# Substitutions at the interface of a nanobody with a YCII-related protein

The starting design was a 119-residue nanobody (VHH) modelled against a YCII-related domain-containing protein from Bacillales. All complexes were computed, and the binding outcomes drawn from them are predictions rather than measurements.

Target sequence: MLFMIIVKASKNSEAGNLPSQELREAMSTYNEELVKAGVRVMAKGLHPSSNGVRLSYPKPGEKPVVTDGPFSETNELIAGFILIDVKSREEAIEWAKRMPDPQGFGEGQIELRQVIEFPE

Starting nanobody sequence: QVQLQESGGGLVQPGGSLRLSCAASGFTLSQYGVSWVRQAPGEGREWVSTIGGSIGTAYYADSVKGRFTIARDNVKNTLYLLMDSLKSDDTAVYYCARWEPLSSEYKYWGQGTQVTVSS

Residues are numbered sequentially along each chain, not by an antibody scheme, and all substitutions were in the binder. In CDR2, S54 and I55 hydrogen-bonded to target D85 on a strand, while Y59 lay against target V35 and R40. In CDR3, W99 covered target K36 and A37 on one helix, and P101 met target W95 and R98 on another. CDR1 and framework residue W47 added further contacts.

## CDR2 beside target D85

Step 1 introduced S54R, replacing a serine hydrogen-bonded to target D85. Built from the starting design, the variant was predicted to be the stronger binder and became the current lead. R54 kept a backbone hydrogen bond to target D85 and formed salt bridges with both D85 and E117. A long, positively charged side chain plausibly suited this acidic patch.

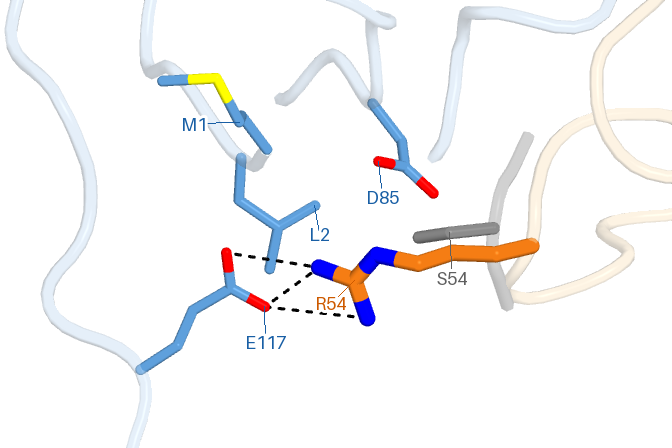
S54R near target M1, L2, D85 and E117, with the old side chain gray, the new one orange and target residues blue. Dashes in these pictures mark polar contacts in a single prediction; only those that persist from model to model count as bonds in the text.

## CDR3 and CDR2 across the helices and strands

Step 2 tested P101A/L102Y. P101 had rested on target W95, with a backbone hydrogen bond to R98, which L102 only grazed. With this pair, the binder was predicted to grip the target far worse than the current lead. No reliable pose emerged, so neither the contacts nor the share of each substitution could be assessed.

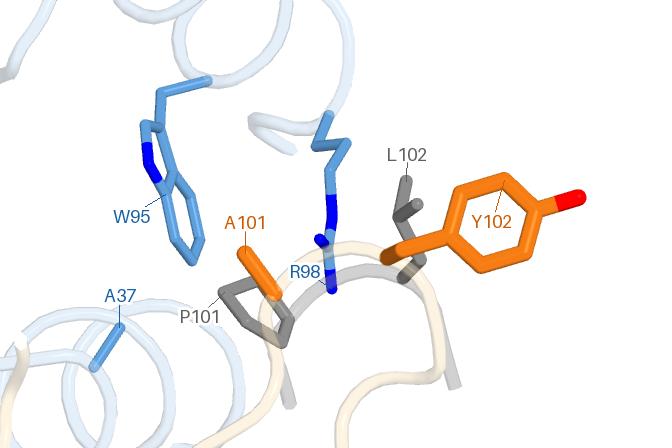
P101A/L102Y, laid onto the earlier pose, near target A37, W95 and R98.

Step 3, Y59I/P101E, changed the same proline and a tyrosine that lay against target V35 and R40 and hydrogen-bonded to the latter. As a variant of the current lead, it was a far weaker predicted binder. It could not be placed with confidence, and either substitution might have been responsible.

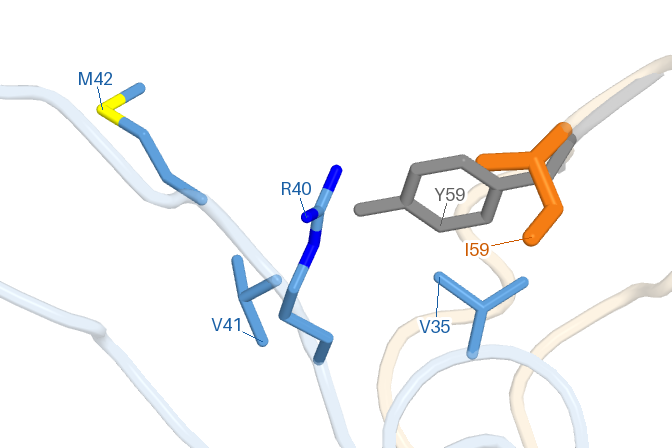
Y59I, laid onto the earlier pose, near target V35, R40, V41 and M42.

Step 4, W99Q, replaced the tryptophan covering target K36 and A37. Once it was introduced, predicted binding became far weaker. No dependable pose was found, but the smaller, neutral glutamine may have given up the ring's packing without supplying anything in return.

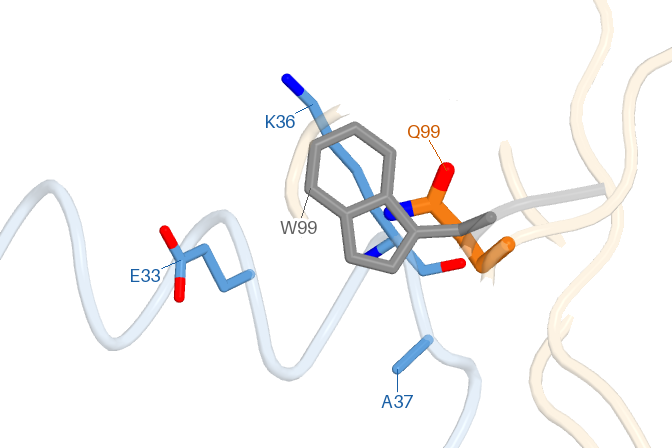
W99Q, laid onto the earlier pose, near target E33, K36 and A37.

Step 5, T57F/W99I, altered that tryptophan and a threonine that lightly touched target R40 and V41. Compared with the current lead, this was predicted to be much the weaker binder. F57 packed against target V41, while I99 retained target A37 but lost K36. Binder G33 and T50 also lost contacts with that helix. Isoleucine may have been too short, although its effect was not separated from that of T57F.

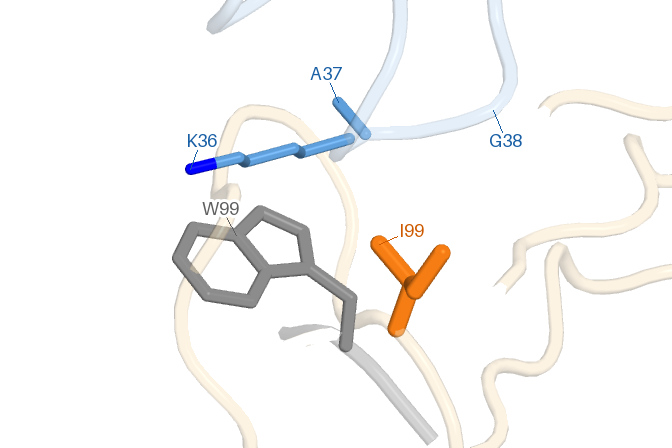
W99I near target K36, A37 and G38, with the old binder laid onto the new pose.

Step 6, I55T, changed an isoleucine nestled against target L2 and V41. With threonine there, the modelled grip was far worse, and the pose was uncertain. A smaller side chain bearing a hydroxyl probably matched these hydrophobic strand residues poorly.

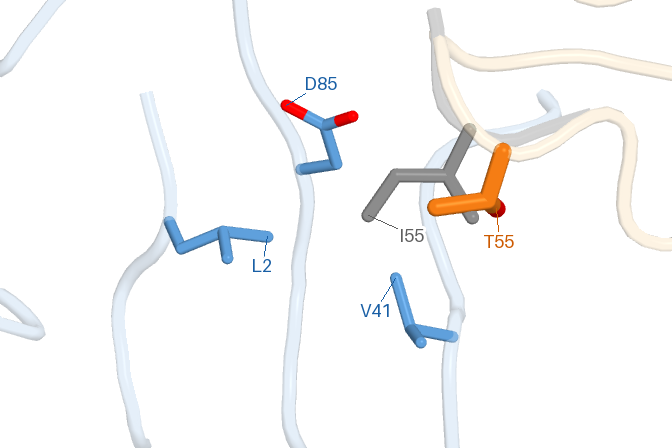
I55T near target L2, V41 and D85.

Step 7, W99R, again replaced the tryptophan over target K36 and A37. The variant was a stronger predicted binder and became the current lead, now carrying S54R/W99R. R99 still lay along target K36 and added a salt bridge with E33. Binder W47 gained packing against target V35 and K36, and binder L102 against target E91, although backbone hydrogen bonds to target A37 and G38 were lost. Arginine apparently offered both the length to pack and a complementary charge, a combination that glutamine and isoleucine lacked.

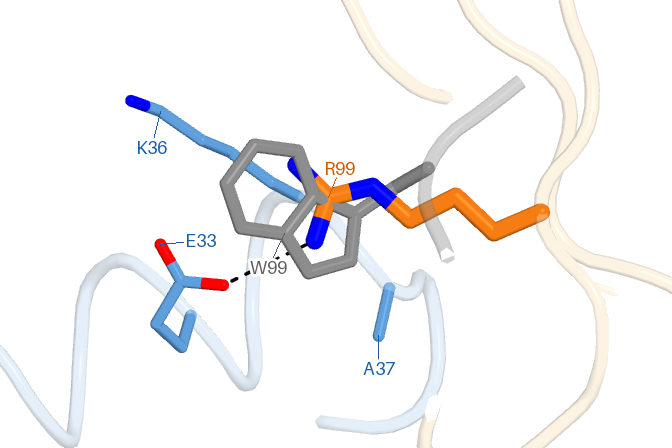
W99R near target E33, K36 and A37.

## CDR2 along target R40, V41 and D85

Step 8 tested Y59I alone. The tyrosine had contacted target V35 and R40 and hydrogen-bonded to the R40 backbone. Once isoleucine was introduced, the design became a far weaker predicted binder, with no trustworthy pose. Its rigid, β-branched shape may have fitted this site poorly.

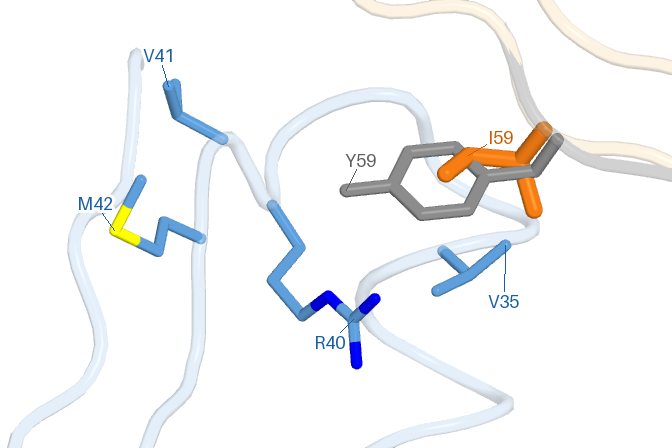
Y59I near target V35, R40, V41 and M42.

Step 9 combined G52N/R54K. G52 had brushed target G38, and R54 had formed salt bridges with target D85 and E117. Built from the current lead, the variant was computed to be the weaker binder. N52 hydrogen-bonded to the backbone of target G38, while K54 packed against target L2 and D85 but kept a salt bridge only with E117. Binder I55 also lost its packing against target D85. Either this rearrangement or the loss of glycine's flexibility could have been the cause.

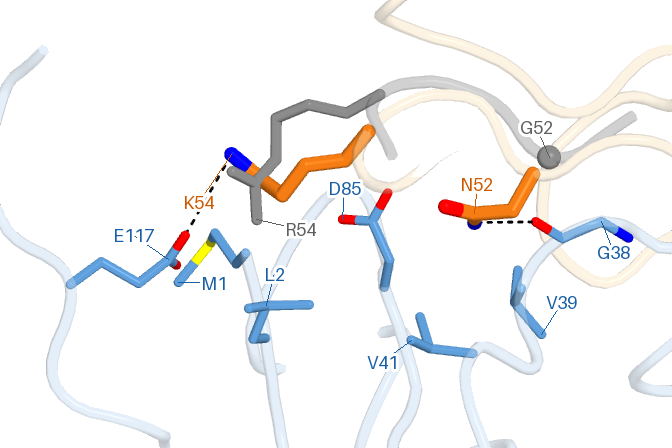
G52N/R54K near target L2, G38, D85 and E117.

Step 10, Y59F, removed the hydroxyl from the tyrosine beside target V35 and R40. With this substitution, the binder was expected to grip about as well, and the current lead was retained. F59 preserved the packing but not the hydrogen bond to the target R40 backbone, which suggested that this bond contributed little.

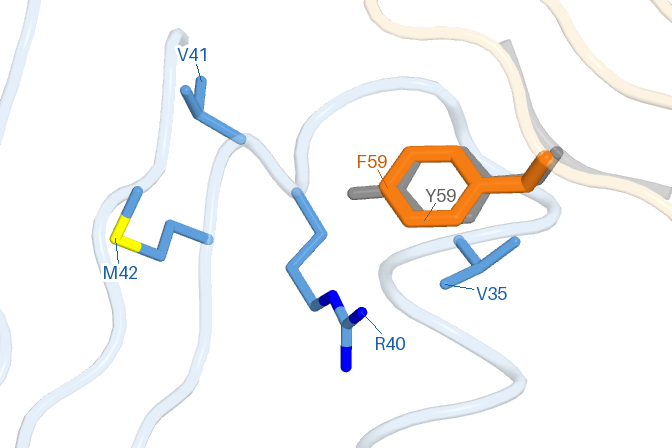
Y59F near target V35, R40, V41 and M42.

Step 11, R54N/Y59G, removed both that ring and the arginine paired with target D85 and E117. The variant was predicted to be about as effective a binder as the current lead and was not carried forward. N54 lay against target D85 without salt bridges, G59 scarcely reached target V35, and binder T50 gained a hydrogen bond to the target K36 backbone. The contacts did not readily explain this tolerance. Neither the arginine nor the ring appeared indispensable in this combination, so the Y59I result probably reflected more than a missing ring.

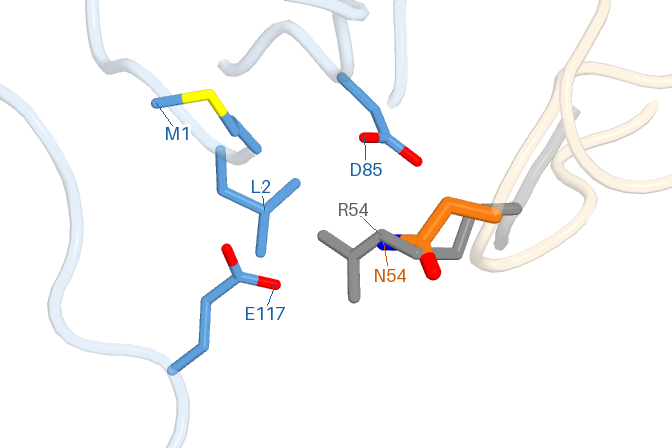
R54N near target M1, L2, D85 and E117.

Step 12, T57A, trimmed the threonine that skimmed target R40 and V41. Once it was introduced, predicted binding was neither appreciably tighter nor weaker, and the current lead stood. A57 made similarly marginal contact, implying that the threonine had added little.

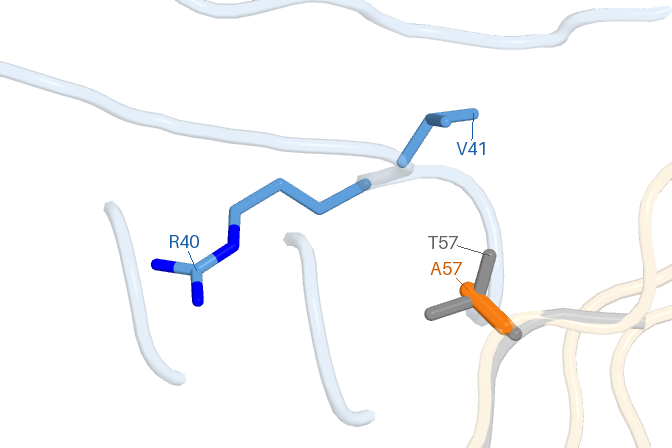
T57A near target R40 and V41.

## CDR3 on the helix bearing target E91 and W95

Step 13, P101G, replaced a proline that in the current lead only brushed target K87 and E91. Of the two designs, the variant was predicted to be the weaker binder. G101 made no persistent target contact. Because little direct contact was at stake, the proline may have served mainly to stiffen CDR3.

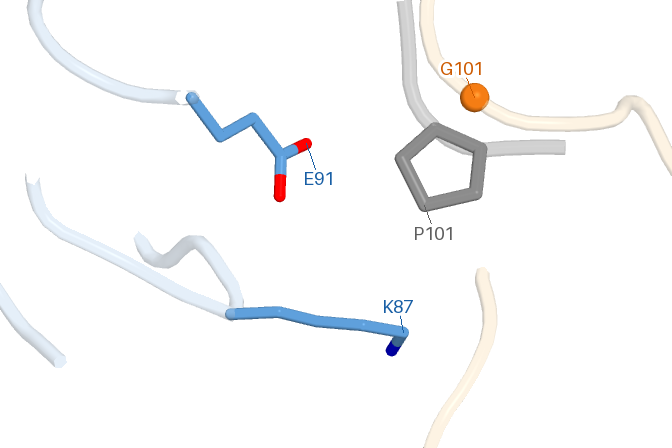
P101G near target K87 and E91.

Step 14, L102V, shortened a leucine that now sat against target E91, E94, W95 and R98. With valine, the binder was predicted to hold the target far less well. V102 lost contact with target W95 but kept the other packing and a backbone hydrogen bond to R98. Leucine's reach to that aromatic ring was probably important, although CDR2 contacts also shifted.

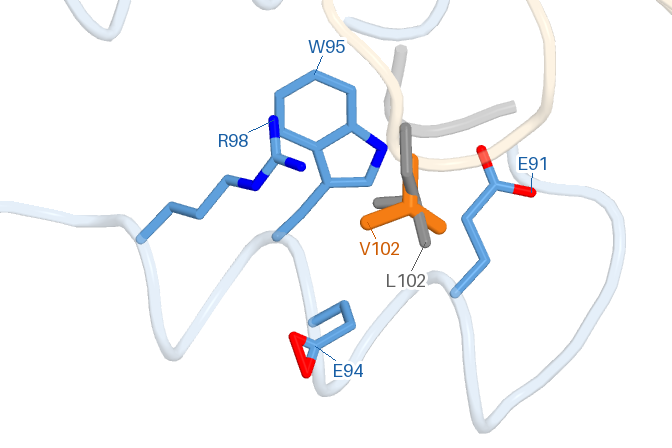
L102V near target E91, E94, W95 and R98.

## CDR1 and CDR2 near target G38 and K87

Step 15 introduced G33P/T57V. G33 had been in slight contact with target A37 and G38, and T57 with target R40 and V41. The variant was a stronger predicted binder, and both substitutions entered the current lead. P33 packed against target A37 and G38, V57 packed against target V41, and binder T50 gained a hydrogen bond to the target K36 backbone. The nonpolar side chains plausibly filled loosely occupied space, but neither was tested alone.

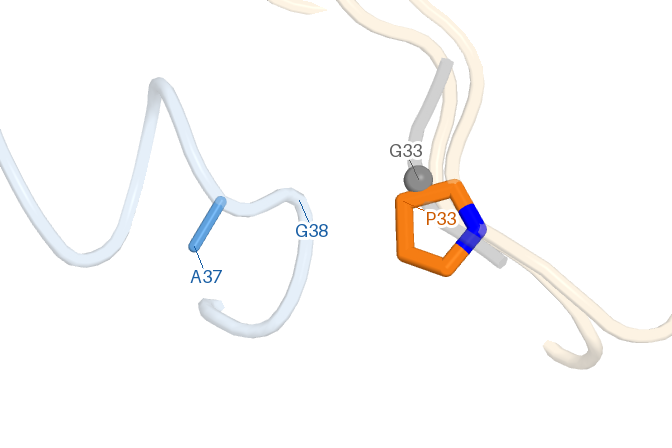
G33P near target A37 and G38.

Step 16 tested Q31D/R54F. The Q31 backbone had hydrogen-bonded to target K87, and R54 had paired with target D85 and E117. Once both substitutions were introduced, predicted binding became far weaker, and the current lead was kept. D31 hardly touched target K87 despite their opposite charges, and F54 lay against target D85 and K87 without salt bridges. A bulky nonpolar ring may have suited this charged patch poorly, though Q31D could also have contributed.

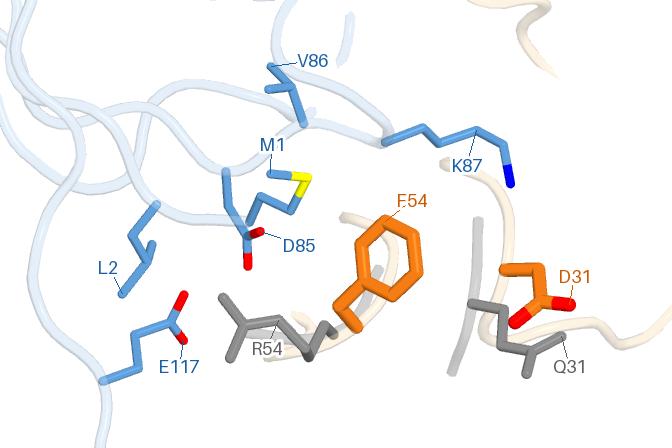
Q31D/R54F near target D85, K87 and E117.

## The interface as a whole

The best design overall came from step 15. It carried G33P/S54R/T57V/W99R and was predicted to bind far better than the starting design, with a confidently modelled interface.

Final nanobody sequence: QVQLQESGGGLVQPGGSLRLSCAASGFTLSQYPVSWVRQAPGEGREWVSTIGGRIGVAYYADSVKGRFTIARDNVKNTLYLLMDSLKSDDTAVYYCARREPLSSEYKYWGQGTQVTVSS

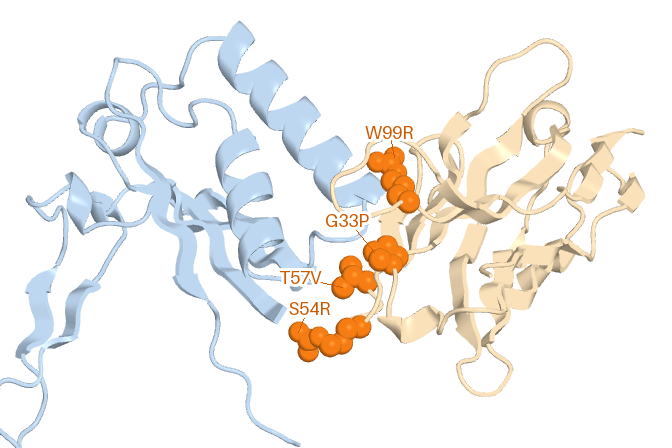
The final complex, with the target pale blue, the binder pale orange and the side chains that differ from the start as orange spheres.

The predictions favored a binder that met the target's acidic residues with long, positively charged side chains and its nonpolar surfaces with close packing. Arginine was preferred at binder position 99, facing target E33, and at position 54, facing target D85 and E117, although asparagine at 54 was tolerated alongside Y59G. Hydrophobic contact rested on binder I55 against target V41 and binder L102 against target W95, with binder P101 probably shaping CDR3. Proline at 33 and valine at 57 were favored as a pair, and position 59 accepted tyrosine and phenylalanine about equally.

Among single substitutions, the predictions disfavored threonine at 55, isoleucine at 59, glutamine at 99, glycine at 101 and valine at 102. They also disfavored the pairs P101A/L102Y, Y59I/P101E, T57F/W99I, G52N/R54K and Q31D/R54F. Several of these variants formed new contacts, so an added contact alone was a poor guide to predicted binding.